Q: The target is an FCD domain protein from Paracoccus: MSPDPSRSTDPTALLDQFEALGEISALCATLAARRAPLAEMQALEDLVNRIEEADPHAFRQASLDLHDRICRLTKNAELGGLAAGLRTRLAPLWPVWPVGDDRRQRAMHEYRALAEAICDRDEDQAAIVMRGHLRALSREVLFTAGVCPTDLV

The starting nanobody, numbered sequentially along its chain, is: QVQLQESGGGSVQAGGSLKLSCAASGRDLYVPRMGWFRQAPGQDREFVATIGRLGSTDYADSVKGRFTISRDNAKNTGYLQMNSLKPEDTAVYYCAAKIIYEEDPNVGKDYWGQGTQVTVSS

Predicted structure:
């Protein structure tokens, strides 16, 4: 069973899910920056480079794979599991952007910055970038779904 | 043993260009971040630009649009292209790099070059 934004009459549920994902994923980025082995840093760089060149559907999947990778780098299965659970529920809503789309280019910049913060071992920056990325993504998803809190009066 | 060697400084007339280089030398280095700072006489050292391994950049407002930072990851070398130079760009320019050794849960160490003088005449 997949989430479908057209099935929800309560945008608060989607907003809450994205807020929770954002905060939990920021903690995952923090721990990944602290704990990722040096060998995994090169693999993270390679993954981000492959995302940039992907067709639209592969881009979406590679974006989700990046988040899964970061969760594994936490070395904390409980925290990673919470983030993965939310991401699995929200995955069907993850946007598919055409090649050259401005929103895709912004996301790509955020993915580079996120991977670089992890590779820098910069826990605070990794959390900031992850949280900002997921806030921007949630605004995109809610807009695309046609859901606005003021429309629910 | 890690060393940062800056080069490319010198004197130029206002409106001119210079390109600084910073080579990190040592065995088996991982250099996730490189950057440039500058210090004019009687002033605090100020941030100029930084670049990560995947090419994300950040610049001080005073140099945006005029300076471009880049890097060659295979050579562990950073570059700062400085165009449209102004007399207020006159300073000693310092390369900085974050360097991470072998698997260690601690953060990497920051290294600094000796500095290279840039002088911009009116």
């Amino acid at each position: 069973m997949s989430p479908d934004p057209s099935r929800s009459t309560d945008p608060t549920a989607l907003l809450d899910q994205f807020e929770a994902l954002g905060e939990i994923s920021a903690l995952c980025a923090t721990l990944a920056a602290r704990r990722a082995p040096l060998a995994e840093m090169q693999a993270l760089e390679d993954l981000v480079n492959r995302i940039e060149e992907a067709d639209p559907h592969a881009f979406r999947q590679a974006s989700l794979d990046l988040h899964d990778r970061i969760c594994r780098l936490t070395k904390n299965a409980e925290l990673g599991g919470l983030a993965a659970g939310l991401r699995t529920r929200l995955a069907p809503l993850w946007p598919v952007w055409p090649v050259g789309d401005d929103r895709r280019q912004r996301a790509m910049h955020e993915y580079r910055a996120l991977a670089e913060a992890i590779c820098d071992r910069d826990e605070d920056q990794a959390a900031i970038v992850m949280r900002g990325h997921l806030r921007a993504l949630s605004r995109e998803v809610l807009f695309t779904a046609g859901v606005c809190p003021t429309d629910l009066v | 043993q890690v060393q940062l060697q800056e080069s490319g400084g010198g004197s130029v007339q206002a409106g001119g260009s210079l390109k600084l280089s910073c080579a990190a030398s040592g065995r088996d280095l991982y250099v996730p971040r490189m950057g440039w700072f500058r210090q004019a006489p009687g002033q605090d050292r100020e941030f100029v630009a930084t670049i990560g391994r995947l090419g994300s950049t950040d610049y001080a407002d005073s140099v945006k649009g005029r300076f471009t930072i880049s890097r060659d990851n295979a050579k562990n070398t950073g570059y700062l292209q400085m165009n449209s130079l102004k007399p207020e760009d006159t300073a000693v320019y310092y390369c900085a790099a974050k360097i991470i050794y072998e698997e260690d849960p601690n953060v990497g160490k920051d290294y600094w070059g000796q500095g290279t003088q840039v002088t911009v005449s009116s």

A: Structures and outcomes here are computed rather than measured, with every effect resting on how a predicted interface is rated.

Q: What does Ile100→Lys do in the binder's CDR3?

A: The design ranks far lower. Ile100 only grazes the target's Leu38, Met41, Cys119 and Arg121, and lysine puts a positive charge near that arginine. Repulsion may unsettle the fit, since the binder also loses Arg53's and Ser56's hydrogen bonds to the target's Glu116, and Lys98's packing on its Asp120.

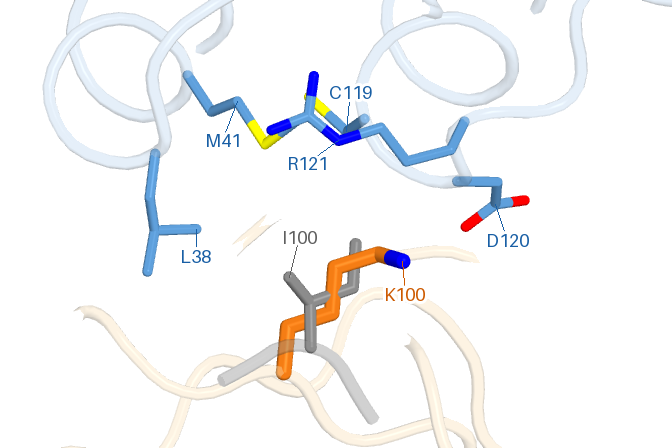
Ile100→Lys near the target's Leu38, Met41 and Arg121, with the old side chain gray, the new one orange and target residues blue. Dashes in these pictures mark polar contacts in a single prediction; only those that persist from model to model count as bonds in the text.

Q: And Ser56→Arg, in CDR2?

A: It is predicted to bind more weakly. Serine hydrogen-bonds to the target's Glu116 through both backbone and side chain. Arginine keeps the backbone bond, forms a salt bridge and packs on the target's Arg112 and Ala113, but the binder's Arg53 loses its backbone bond to Glu116. Small serine may suit this network better.

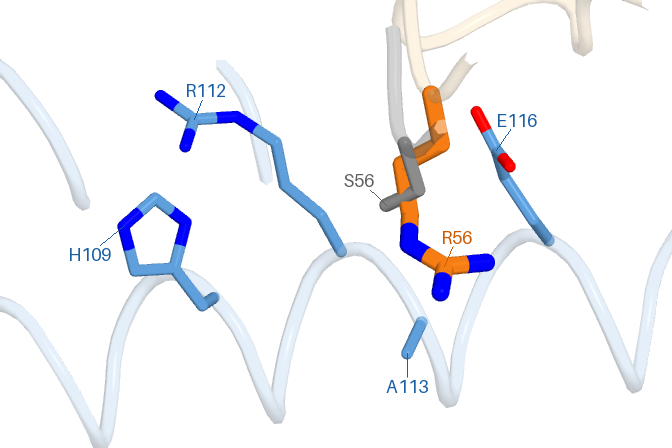
Ser56→Arg beside the target's Arg112, Ala113 and Glu116.

Q: What about Glu102→Ala/Pro105→Glu in CDR3?

A: The modelled interaction gets stronger, and this becomes the incumbent. Position 102 hardly meets the target's Leu38 either way. Pro105 had no stable contact, whereas glutamate packs on the target's Pro37 and Leu38, hydrogen-bonds to Leu38's backbone and uses its own backbone to bond to Arg121. That anchoring is a plausible cause, though the substitutions are not tested apart.

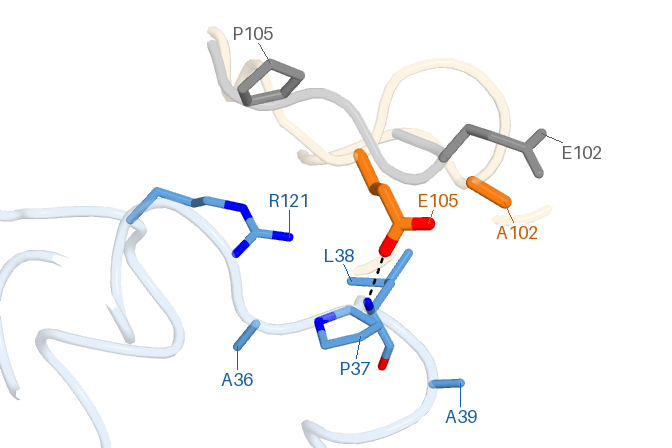
Pro105→Glu and Glu102→Ala near the target's Pro37, Leu38 and Arg121, with the old binder laid onto the new pose.

Q: How does Tyr30→Arg/Ser56→Arg/Glu105→Arg fare?

A: It ranks far worse, with no reliable placement on the target. In the incumbent, CDR1's Tyr30 lies against the target's Leu38, Met41 and Cys119 and hydrogen-bonds to Glu45. The substitutions remove that ring, the serine at the target's Glu116 and the new CDR3 anchor, so the blame cannot be divided.

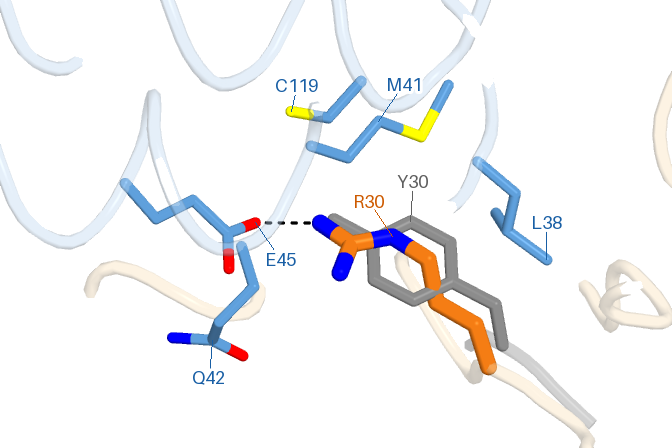
Tyr30→Arg beside the target's Leu38, Met41, Glu45 and Cys119.

Q: What happens with Arg33→Lys in CDR1?

A: The modelled interaction gets weaker. Both residues form a salt bridge with the target's Asp120, but only arginine also packs against it. The binder's Lys98 meanwhile trades packing on Asp120 for a hydrogen bond to its backbone. Arginine's broad, flat tip seems to offer something beyond charge.

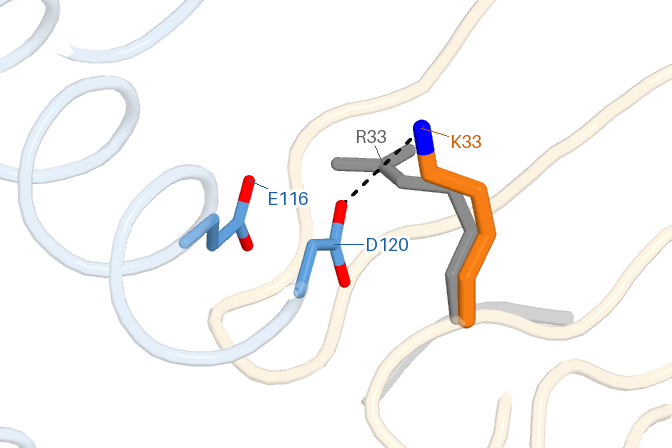
Arg33→Lys with the target's Glu116 and Asp120.

Q: And Tyr30→Val/Asn106→Thr?

A: This ranks far lower, and its pose is uncertain. Valine has neither tyrosine's reach across the target's hydrophobic patch nor its hydroxyl for Glu45. CDR3's Asn106 only brushed the target's Arg34 and Arg121, so losing the ring is the likelier cause, though that is unproven.

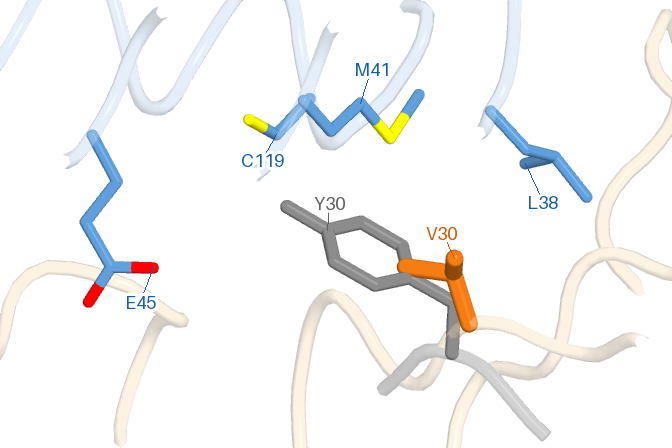
Tyr30→Val near the target's Leu38, Met41, Glu45 and Cys119.

Q: What comes of Arg33→Gly/Leu54→Phe?

A: Predicted binding is far weaker, with no dependable pose. Glycine leaves no side chain to pair with the target's Asp120. CDR2's Leu54 sat against the target's Glu45, Val48, Arg112 and Glu116, where a rigid ring may fit poorly. Either change could be responsible.

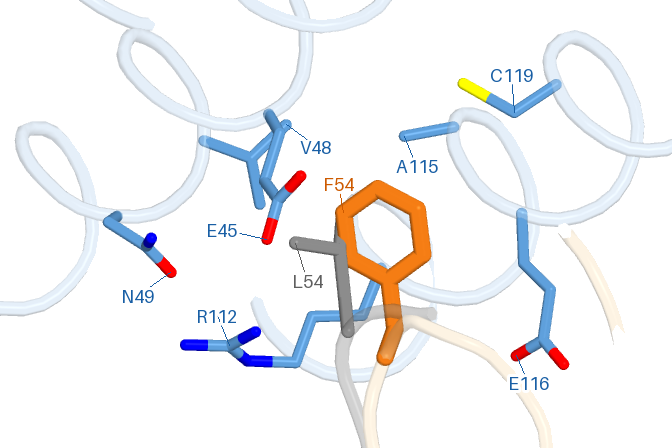
Leu54→Phe among the target's Glu45, Val48, Arg112 and Glu116.

Q: What does Asn106→Tyr do?

A: The design is predicted to bind more tightly and becomes the incumbent. Where asparagine skimmed the target's Arg34 and Arg121, tyrosine packs on Arg35 and Pro37. Aromatic rings sit well against proline and arginine, which probably explains the gain from this single substitution.

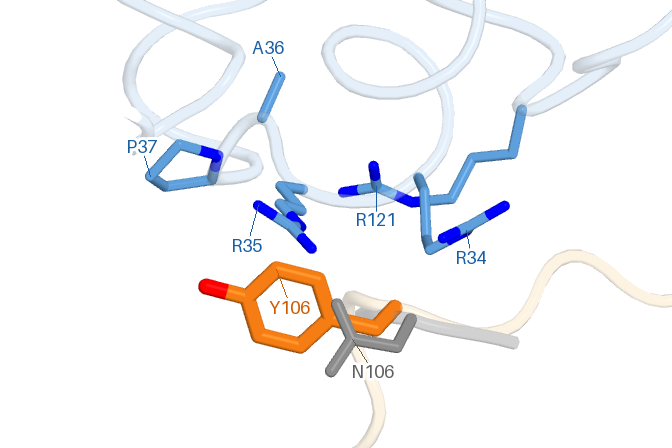
Asn106→Tyr beside the target's Arg35, Pro37 and Arg121.

Q: How about Tyr30→His/Pro32→Ala/Gly52→Lys?

A: The modelled interaction gets much weaker. Histidine still meets the target's Leu38 and Met41 but loses Glu45 and Cys119. Ala32 keeps proline's contact with the target's Asp120 but also loses Cys119. Lys52, in CDR2, packs on the target's Glu116, and the binder's Arg33 and Lys98 gain hydrogen bonds to Asp120. Those additions apparently cannot offset CDR1's thinner packing.

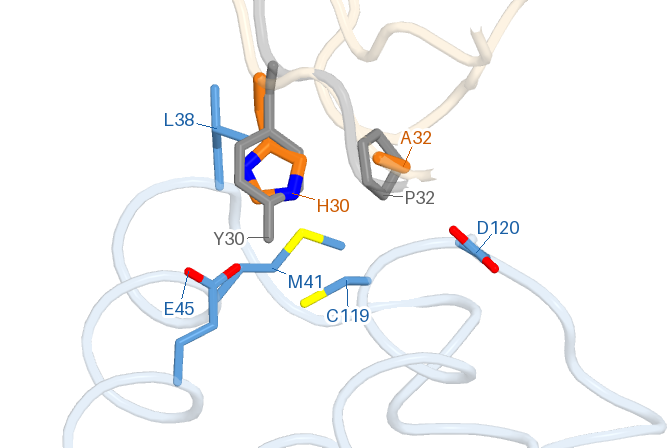
Tyr30→His and Pro32→Ala near the target's Leu38, Met41, Glu45, Cys119 and Asp120.

Q: And Gly52→Tyr/Tyr106→Phe?

A: It ranks about the same, so the incumbent stays. Phenylalanine keeps the packing on the target's Arg35 and Pro37, suggesting that the ring matters more than the hydroxyl. Tyr52 rests on the target's Glu116 and Asp120, and the binder's Lys98 gains a salt bridge and a hydrogen bond with Asp120. The contacts do not explain why these bring no net gain.

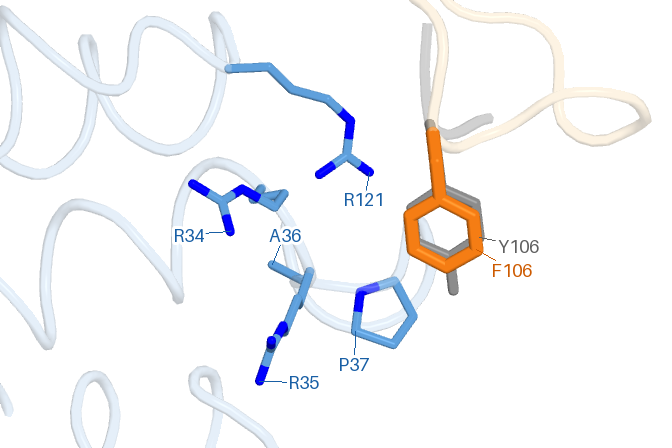
Tyr106→Phe beside the target's Arg35 and Pro37.

Q: What is the effect of Tyr30→Asp/Arg33→Thr?

A: The pair ranks far worse. Of tyrosine's target partners, aspartate retains only Leu38, and an acid is a poor match for a hydrophobic patch bordered by Glu45. Threonine offers the target's Asp120 a hydrogen bond in place of arginine's salt bridge and packing. Both losses probably contribute.

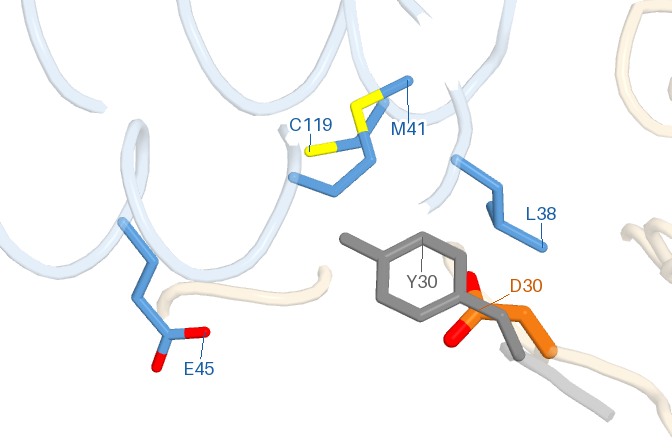
Tyr30→Asp near the target's Leu38, Met41, Glu45 and Cys119.

Q: What about Arg33→Lys/Arg53→Gln/Leu54→Gln?

A: The design is predicted to bind far more weakly and has no convincing pose. Lys33 already ranked lower alone. In CDR2, neutral glutamine cannot reproduce Arg53's salt bridge to the target's Glu45, and a polar amide replaces the leucine against its Val48. Their separate costs are unknown.

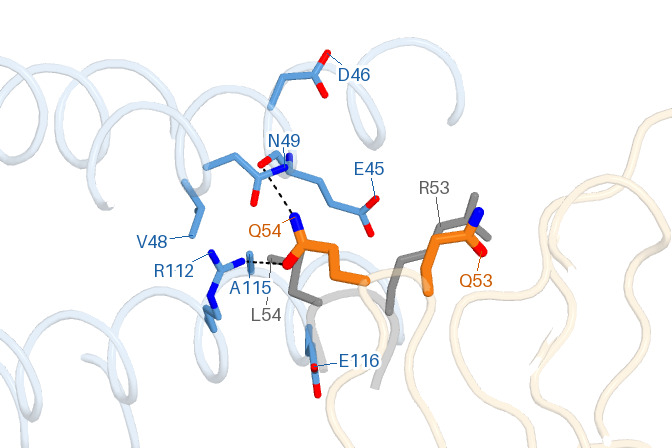
Leu54→Gln and Arg53→Gln near the target's Glu45, Val48, Arg112 and Glu116.

Q: How does Gly52→Leu/Tyr106→Pro/Val107→Glu turn out?

A: It ranks far lower. Leu52 packs on the target's Glu116, and Glu107, like valine, scarcely reaches its Arg121. Pro106 makes a backbone hydrogen bond to Arg121 but gives up the packing on Arg35 and Pro37. The binder's Glu105 also loses the target's Leu38, and its Pro32 loses Cys119. Proline may reshape CDR3, though its effect is not isolated.

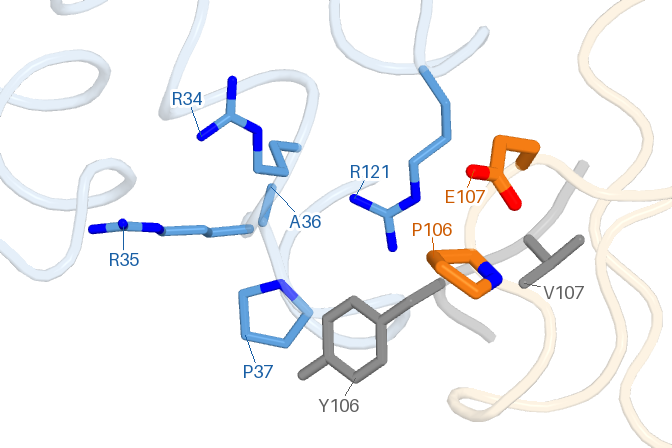
Tyr106→Pro and Val107→Glu near the target's Arg35, Pro37 and Arg121.

Q: And Lys98→Asn/Glu105→Tyr, both in CDR3?

A: The modelled interaction gets far weaker, leaving the pose in doubt. Asparagine removes a positive side chain that lay against the target's Asp120, and tyrosine lacks the carboxylate that bonded to the backbone of its Leu38. Either loss could destabilize the interface.

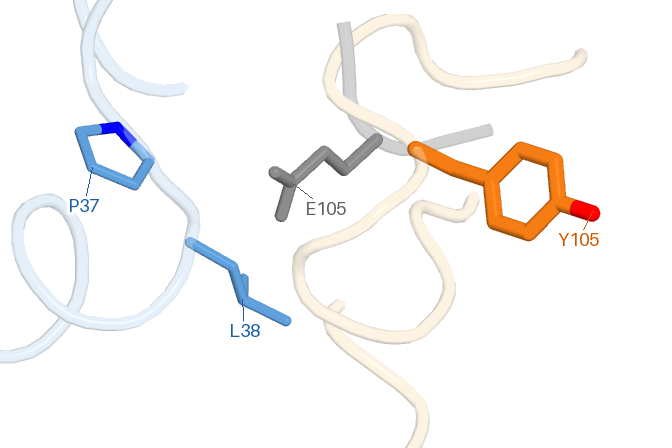
Glu105→Tyr beside the target's Pro37 and Leu38.

Q: What does Ser56→Asn/Glu105→Gly do?

A: This ranks far worse. Asparagine keeps the backbone bond to the target's Glu116 but replaces serine's side-chain bond with packing. Glycine loses the hold on the target's Leu38 and only grazes Arg121, while the binder's Tyr106 slips off Pro37. Glu105 may therefore help position its neighbour too.

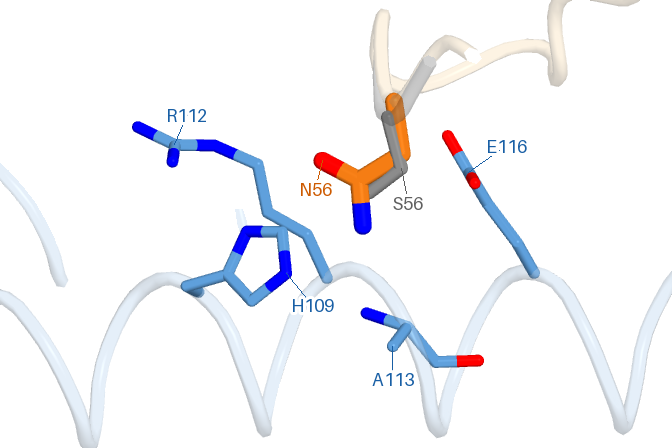
Ser56→Asn beside the target's Arg112, Ala113 and Glu116.

Q: What happens with Leu29→Ile/Pro32→Arg/Gly108→Val?

A: The design ranks higher and becomes the incumbent. CDR1's position 29 makes no lasting contact either way. Proline packed on the target's Cys119 and Asp120; arginine still meets Asp120, hydrogen-bonds to Cys119's backbone and forms a salt bridge with Glu45. In CDR3, Val108 packs on the target's Arg121, which glycine did not.

The binder's Ile100 and Glu105 also gain packing, on the target's Met41 and Pro37 respectively. Tyr30 gives up Met41 and Glu45, so its hydrogen bond seems dispensable once arginine serves that acid. No one substitution can take the credit.

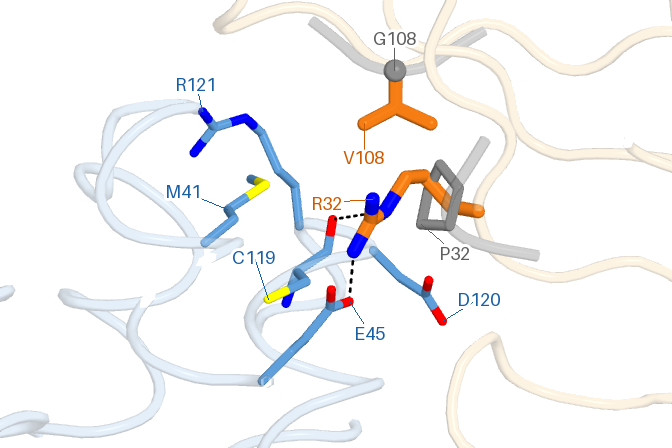
Pro32→Arg and Gly108→Val near the target's Glu45, Cys119, Asp120 and Arg121.

Q: And Leu54→Tyr?

A: It is predicted to bind much more weakly. Tyrosine keeps most of leucine's contacts but meets the target's Ala115 instead of Val48. The binder's Arg53 loses its salt bridge to the target's Glu45, and Arg33 its backbone bond to Asp120, although Arg32 gains a salt bridge there. The larger ring probably fits this site badly and shifts its neighbours.

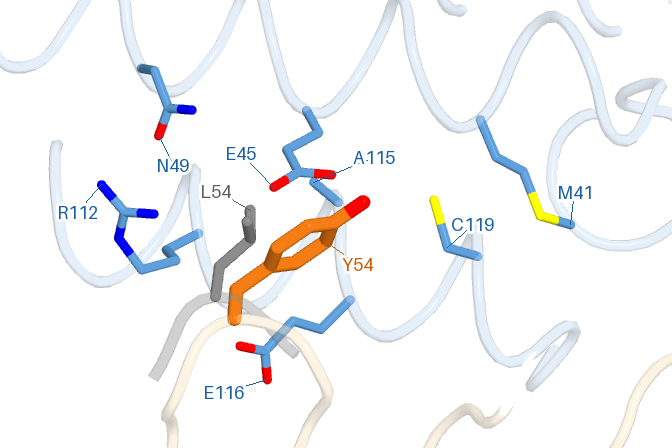
Leu54→Tyr among the target's Glu45, Arg112, Ala115 and Glu116.

Q: Which design is best overall?

A: The incumbent carrying Leu29→Ile/Pro32→Arg/Glu102→Ala/Pro105→Glu/Asn106→Tyr/Gly108→Val ranks far higher than the start, and its interface is predicted with confidence.

Its sequence is: QVQLQESGGGSVQAGGSLKLSCAASGRDIYVRRMGWFRQAPGQDREFVATIGRLGSTDYADSVKGRFTISRDNAKNTGYLQMNSLKPEDTAVYYCAAKIIYAEDEYVVKDYWGQGTQVTVSS

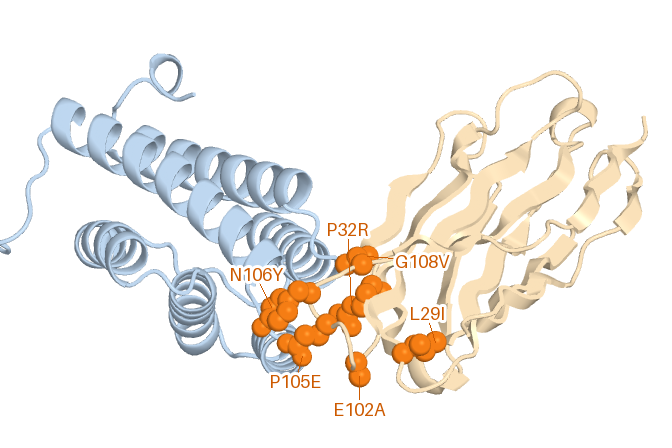
The whole final complex, with the target pale blue, the binder pale orange and side chains that differ from the start as orange spheres.

Q: What does this target want from a binder?

A: The predictions favor arginines at binder positions 32, 33 and 53, facing the target's acidic Glu45, Glu116 and Asp120, with Lys98 also against Asp120. In CDR2 they favor leucine at 54 against the target's Val48, and a small serine at 56, which joins the backbones of Leu54 and Gly55 in hydrogen-bonding to Glu116.

Around the target's Leu38 and Met41, they favor the binder's hydrophobic Tyr30 and Ile100, with Glu105 bonding to Leu38's backbone. An aromatic ring at 106 covers the target's Arg35 and Pro37, and the binder's Val108 rests on Arg121.

The substitutions to avoid are lysine at 100 or 33, tyrosine at 54 and arginine at 56, each of which ranks lower alone. Replacing Tyr30 or Glu105 also ranks far lower in every case, though always alongside other changes. Extra contacts tend not to help when they displace the existing ones around the target's acids.